# A nanobody against 5'(3')-deoxyribonucleotidase: review of variants

The starting design was a nanobody (VHH) of 126 residues, seated against the C-terminal helix and tail of a 5'(3')-deoxyribonucleotidase from Pseudomonadota. Nothing was measured at the bench: all structures and effects on binding were computed predictions.

Target: MLTVFIDMDDVLCDYSSKIKVHKQKNPDNAFPQSVPGFFRSLEPMDGALAAVELLRKNTNVEVYILTAPSTKNPLSYTEKRLWVEDKFGYEMTHNLIICSHKGLLKGDILIDDHASGRGQEFFEGKLIQFGNEEYPNWEAVLMSLPI

Starting nanobody: EVQLVESGGGLVQPGGSLRLSCAASGFTDDQPYVIHWVRRAPGKGEELVARIKPSIGLTYYADSVKGRFTISADISKNTAYLQMNSLRVEDTAVYYCARTDVGLSSARRISYFDHWGQGTLVTVSS

The predicted pose of the binder on its target:
């Protein structure tokens, strides 16, 4: 059984594009991610929905979503939970982990766009850094997985 | 012990078609793998043409061949195929297949090819 943790922001959902759009429209708002509805309204990253579906169909893989909250926005907890249900259905919400310290989790693979900052550097399994030159997109990630 | 053997190369006119085969032998089938087609044109470096991960059916194509070439695999025969249609003079090259075994315990990356075939020559000429 391969245990795979998948980050949300800039891995499953396009956080950075939404931030950029909000800052262009409202440059005086330093924290667009604190606006109600921000997290629930995020668009999926290219290939993310198909990749998660492919992984969930594999009986040798257990998929968890492992994401840090925006602690200054209490709605981020609820909206991330709702986003997961909106995109993957209710059953996937059982595999959602909202945690500020990713190094506390034990598993085989962590797919995250950051290698540090939320405890990723303490994760004992393999870190796949999403969006770098080695793993620029979901196609590259899926090619590299032991599945 | 382990081998990759390419076949199906030859001389073809522009606009023609060829089907390359990459037959694998001596491999254990206990780990997922990726099969790559790489070509080397005269006086040029290596170009990744296409790759397939047969366990999940995932494929990749270089922009230079997208829409003209199709990679596929027959797991039961341990063989990968490259169907090359609408061939151009620029497709003239020696075509190699290569294999990357993907294991959790390995630091291996897709950019490293573990095993290579001997190559098969494709010449596109009028």
């Amino acid at each position: 059984m391969l245990t795979v943790f998948i980050d949300m922001d800039d891995v499953l959902c396009d956080y950075s594009s939404k931030i950029k759009v909000h800052k262009q429209k409202n440059p005086d708002n330093a924290f667009p991610q604190s606006v109600p509805g921000f997290f629930r309204s995020l668009e999926p990253m290219d290939g993310a929905l198909a990749a998660v579906e492919l992984l969930r169909k594999n009986t040798n893989v257990e998929v968890y979503i492992l994401t840090a909250p925006s602690t200054k926005n209490p709605l981020s907890y609820t909206e991330k939970r709702l986003w997961v249900e909106d995109k993957f259905g209710y059953e996937m919400t059982h595999n959602l982990i909202i945690c500020s310290h990713k190094g506390l989790l034990k598993g085989d693979i962590l797919i995250d766009d950051h290698a540090s900052g939320r405890g990723q550097e303490f994760f004992e399994g393999k870190l796949i850094q999403f969006g770098n030159e080695e793993y620029p997109n979901w196609e590259a990630v899926l090619m590299s997985l032991p599945i | 012990e382990v081998q990759l053997v390419e076949s199906g190369g030859g001389l073809v006119q522009p606009g023609g078609s060829l089907r390359l085969s990459c037959a694998a032998s001596g491999f254990t089938d206990d780990q997922p793998y990726v099969i790559h087609w790489v070509r080397r044109a005269p006086g040029k470096g290596e170009e990744l043409v296409a790759r397939i991960k047969p366990s999940i059916g995932l494929t990749y194509y270089a922009d230079s061949v997208k829409g003209r070439f199709t990679i596929s695999a027959d797991i039961s025969k341990n063989t990968a195929y490259l169907q090359m249609n609408s061939l151009r003079v620029e497709d003239t090259a020696v075509y190699y297949c290569a294999r990357t075994d993907v294991g959790l315990s390995s630091a291996r990356r897709i950019s490293y090819f573990d095993h290579w075939g001997q190559g098969t020559l494709v010449t596109v000429s009028s």

Numbering runs sequentially along each chain and follows no antibody scheme. Target Met143 lay at the centre of the interface, surrounded by binder Val34, Arg51, Lys53, Leu58 and Ile110. Binder Lys53 also hydrogen-bonded to the backbone at the helix's end, while Pro32, Ser55 and Ile56 met the tail. Binder Arg51 and Arg109 formed salt bridges with target Glu139 and Glu134, respectively.

Each variant was compared with its parent sequence, the best design up to that point.

## L104S

The CDR3 mutation L104S was expected to help, and it was carried forward. Leucine had rested against target Ile109 and Pro146, whereas serine made no lasting contact and the nanobody shifted its pose. Lost packing does not itself explain a gain, but the bulky leucine may have held the binder in a less favorable position.

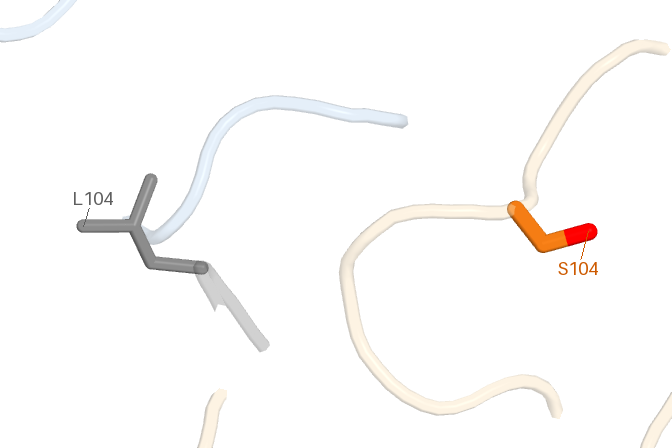
L104S, with the old binder laid onto the new pose, the old side chain gray and the new one orange; target residues, blue in close-ups, are too distant to appear here. The close-ups each come from a single predicted structure, whose polar contacts are dashed; the text counts only contacts that most of the models share.

## R108Y

R108Y, also in CDR3, was expected to help and joined the parent sequence. Arginine had found no stable partner, while tyrosine lay against target Pro136 and Ala140. Neighboring binder Ala107 also reached target Met143. A flat ring probably suited the small nonpolar patch at the start of the helix better than a flexible, charged chain.

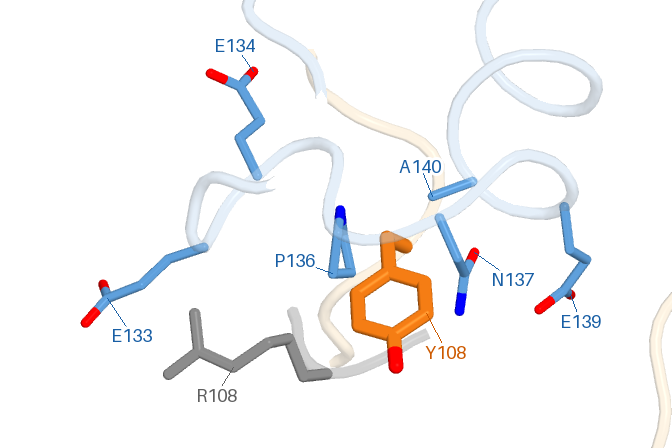
R108Y near target Pro136, Asn137 and Ala140, with the old binder laid onto the new pose.

## S106M

Placing methionine in CDR3 with S106M was expected to hurt, so serine stayed. Methionine still touched target Glu134 but could not reproduce the serine's hydrogen bond to that residue's backbone. Binder Ala107 also lost contact with target Met143, suggesting that the longer side chain disturbed the loop's seating.

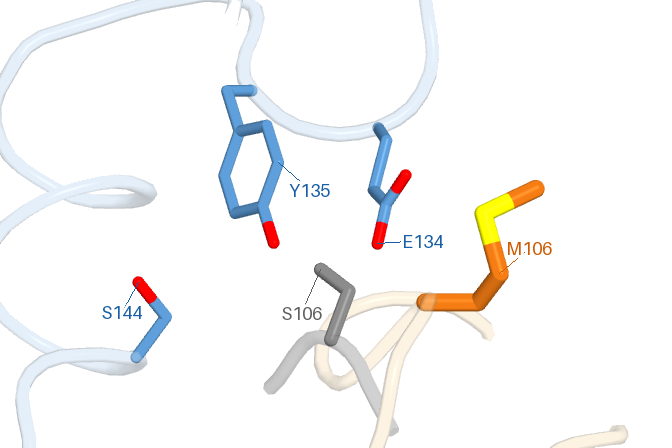
S106M beside target Glu134, Tyr135 and Ser144.

## K53M and V102F

Together, K53M in CDR2 and V102F in CDR3 were expected to hurt badly, and neither was kept. In the parent sequence, Lys53 had hydrogen-bonded to the backbone of target Leu142, Met143 and Leu145, and Val102 had touched target Pro146. The variant could not be placed reliably on the target.

A helix's C-terminal end exposes carbonyl oxygens that suit lysine's charged amine, which methionine lacks. Phenylalanine might also have crowded the tail, and the two effects were not separated.

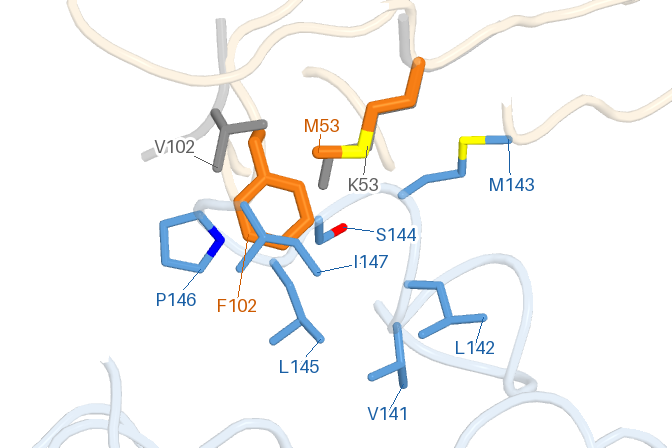
V102F and K53M near target Leu142 through Ile147, with the variant laid onto the earlier design's pose.

## V34R

V34R in CDR1 was expected to hurt severely and was dropped. Like valine, arginine touched target Met143, and it even added a hydrogen bond to that residue's backbone. However, packing was lost between binder Ser106 and target Glu134, and between binder Tyr108 and target Pro136. Fitting a long, charged side chain beside the methionine probably cost more than the new bond returned.

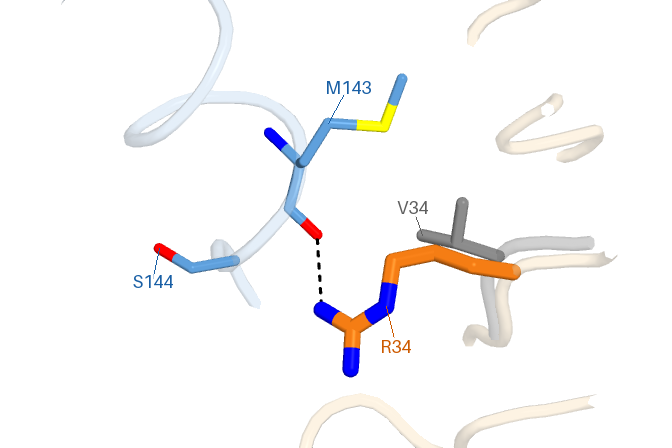
V34R beside target Met143 and Ser144.

## A107V and D114Q

The CDR3 pair A107V and D114Q was expected to help, and both entered the parent sequence. Valine retained alanine's contact with target Met143 and extended to Ser144. Binder Ser106 traded packing on target Glu134 for a hydrogen bond to it, and binder Arg109 settled against target Glu133.

Position 114 had no persistent target contact with either side chain. Fuller packing by valine is a plausible explanation, but removing the aspartate's charge could also have mattered.

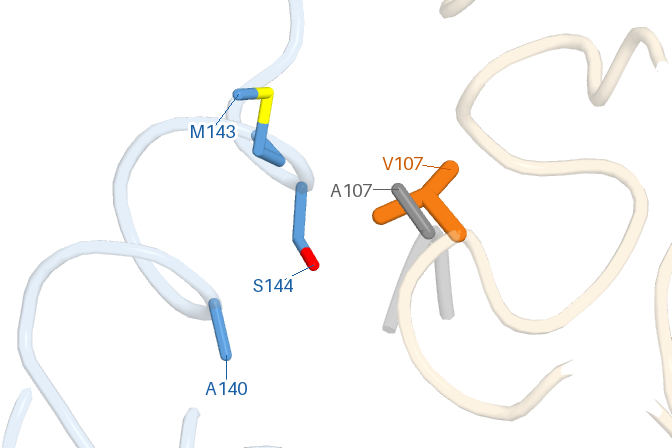
A107V beside target Ala140, Met143 and Ser144.

## L58I and V107I

A variant combining L58I in CDR2 with V107I in CDR3 was expected to hurt and was set aside. Binder Ile58 kept leucine's contacts with target Leu142 and Met143, while binder Ile107 held Met143 but lost Ser144. The binder also lost the Ser106 hydrogen bond to target Glu134 and Arg109's packing on target Glu133.

New contacts from binder Ile56 to target Leu54 and from binder Tyr108 to the target's Ala140 backbone apparently did not compensate. Either change in shape could have been responsible.

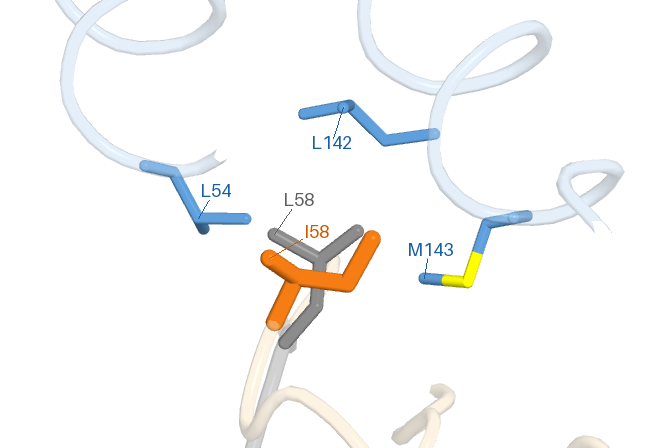
L58I near target Leu54, Leu142 and Met143.

## Y108H

Y108H in CDR3 was expected to make little difference, and the parent sequence kept tyrosine. Histidine covered the same target residues, Pro136 and Ala140. This suggested that the patch favored a ring without specifically needing tyrosine's hydroxyl.

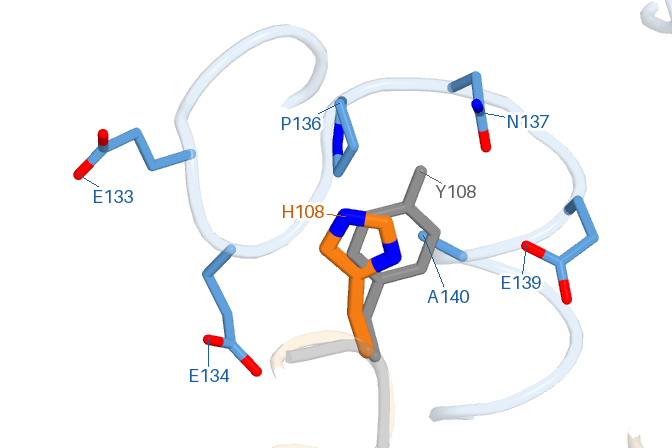
Y108H near target Pro136, Asn137 and Ala140.

## I56R and S106N

Pairing I56R in CDR2 with S106N in CDR3 was expected to hurt greatly, so both were discarded. Arginine still touched target Ile147, but brought a charge to a largely nonpolar spot. Asparagine rested on target Glu134 without the serine's hydrogen bond. Either change might have outweighed the contacts that binder Tyr108 gained with target Asn137 and Glu139.

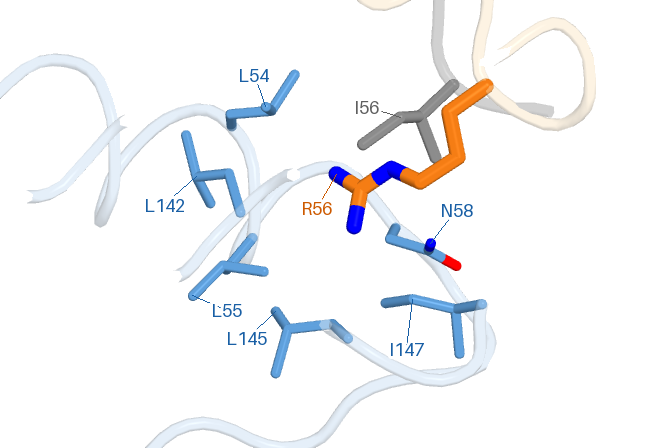
I56R near target Leu54, Leu142, Leu145 and Ile147.

## R51H

On its own, R51H in CDR2 was expected to hurt substantially, and arginine was retained. Histidine stayed against target Met143 but replaced the salt bridge to target Glu139 with a hydrogen bond. Hydrogen bonds from binder Lys53 to the target's Ile147 backbone and from binder Ser106 to target Glu134 disappeared, although binder Val102 and Tyr108 gained contacts. The shorter, mostly neutral histidine probably lacked the reach and charge that the glutamate favored.

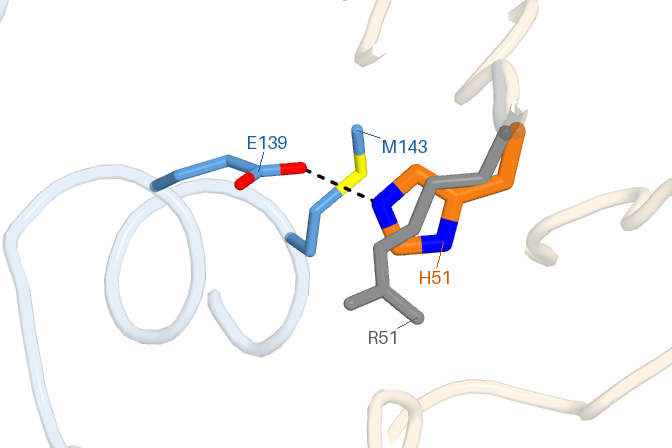
R51H beside target Glu139 and Met143.

## T28P and Q114D

T28P in CDR1, combined with the CDR3 reversion Q114D, was expected to hurt and was not adopted. Neither position engaged the target consistently before or after, so the contacts offered no explanation. Proline may have constrained CDR1, or the restored negative charge may have been unfavorable.

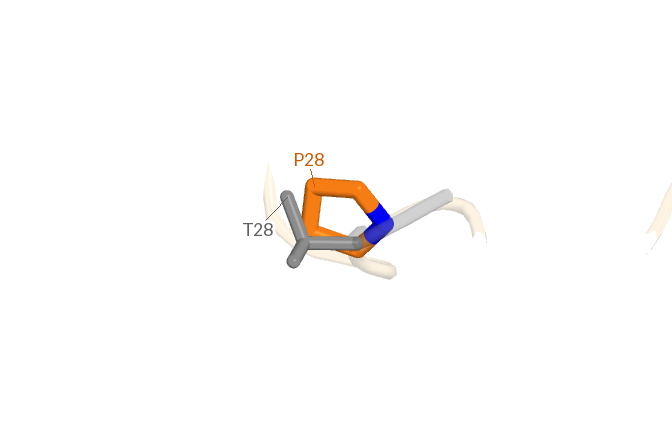
T28P, with no target residue near enough to be drawn.

## V34A and R109D

The combination of V34A in CDR1 and R109D in CDR3 was expected to hurt badly, leaving the parent sequence unchanged. Alanine only grazed target Met143, where valine had packed. Aspartate gave up arginine's salt bridges to target Glu133 and Glu134, which probably repelled it.

Binder Tyr60, Ser106 and Val107 lost contacts as well, while Ile56 and Tyr108 gained some. Both mutations removed plausible support, so neither could take the blame alone.

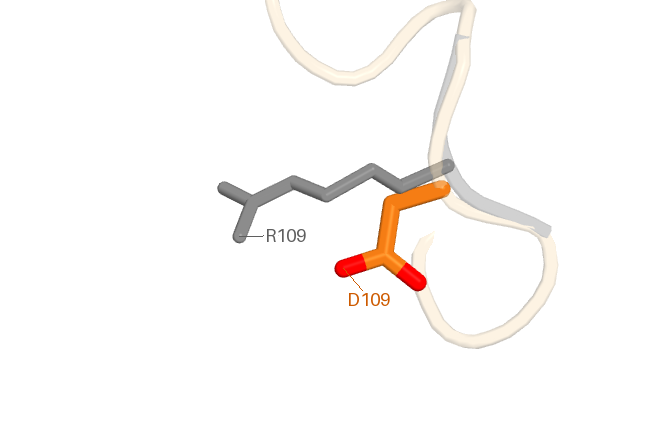
R109D, with the old binder laid onto the new pose and no target residue close enough to appear.

## R51Y and R109G

R51Y in CDR2 and R109G in CDR3 were jointly expected to hurt severely and were rejected. The parent's arginines had formed salt bridges with target Glu139 and with target Glu133 and Glu134, respectively. No dependable binding arrangement emerged for the variant. Loss of charge pairing was a likely cause, though tyrosine's bulk or glycine's flexibility could have contributed.

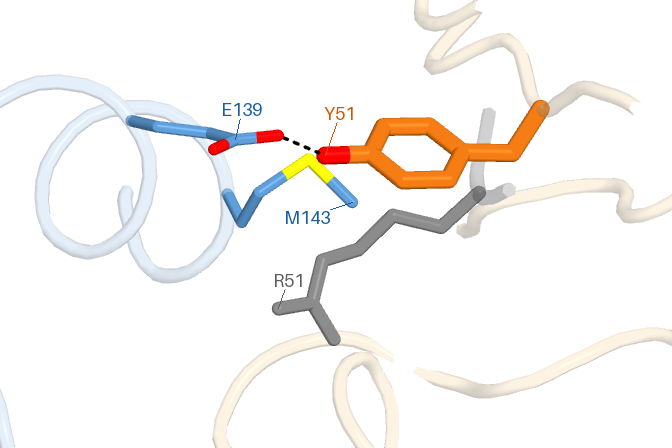
R51Y with target Glu139 and Met143.

## T59Y

The CDR2 mutation T59Y was expected neither to help nor to hurt, and threonine remained. Both side chains merely brushed target Met143. The position seemed peripheral enough to accept a large ring without benefiting from it.

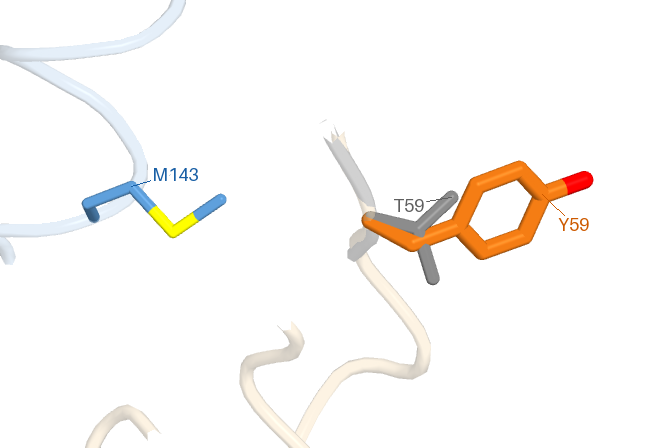
T59Y near target Met143.

## V107P

Introducing proline into CDR3 with V107P was expected to hurt, so valine was kept. Proline preserved the contacts with target Met143 and Ser144, and binder Val102 also reached Ser144. However, binder Lys53 lost its hydrogen bond to the target's Ile147 backbone, as did binder Ser106 to target Glu134. Proline's restricted backbone may have pulled these polar groups out of alignment.

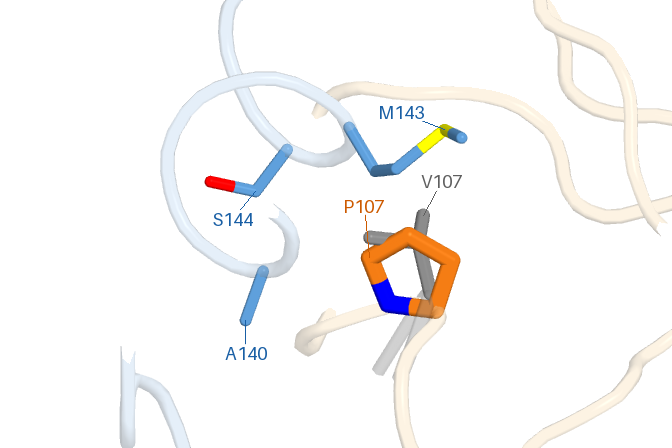
V107P beside target Ala140, Met143 and Ser144.

## The design with L104S, A107V, R108Y and D114Q

The best design overall carried L104S, A107V, R108Y and D114Q, all in CDR3. Together they were expected to help greatly relative to the start, and the interface was predicted with confidence.

Final nanobody: EVQLVESGGGLVQPGGSLRLSCAASGFTDDQPYVIHWVRRAPGKGEELVARIKPSIGLTYYADSVKGRFTISADISKNTAYLQMNSLRVEDTAVYYCARTDVGSSSVYRISYFQHWGQGTLVTVSS

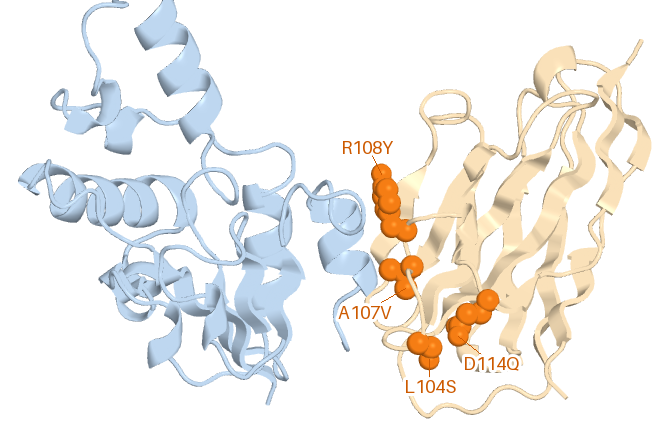
The whole final complex, with the target pale blue, the binder pale orange and the side chains that differ from the start as orange spheres.

## What this target wants from a binder

The predictions favored close nonpolar packing around target Met143, supplied by binder Val34, Leu58 and Val107, with binder Pro32, Ile56 and Val102 along the tail. Around that core they favored positive side chains: binder Arg51 for target Glu139, binder Arg109 for target Glu133 and Glu134, and binder Lys53 for the backbone at the helix's end and tail. Of these charged residues, only Arg51 was mutated alone.

In CDR3, the predictions preferred serine over leucine at 104, a small hydrogen-bonding serine at 106, and a tyrosine or histidine ring at 108 against target Pro136 and Ala140. They argued against arginine at binder position 34, histidine at 51, methionine at 106 and proline at 107. With less certainty, because the mutations came in pairs, they also disfavored adding charge at 56, shrinking Val34, or removing the positive charge at 53 or 109.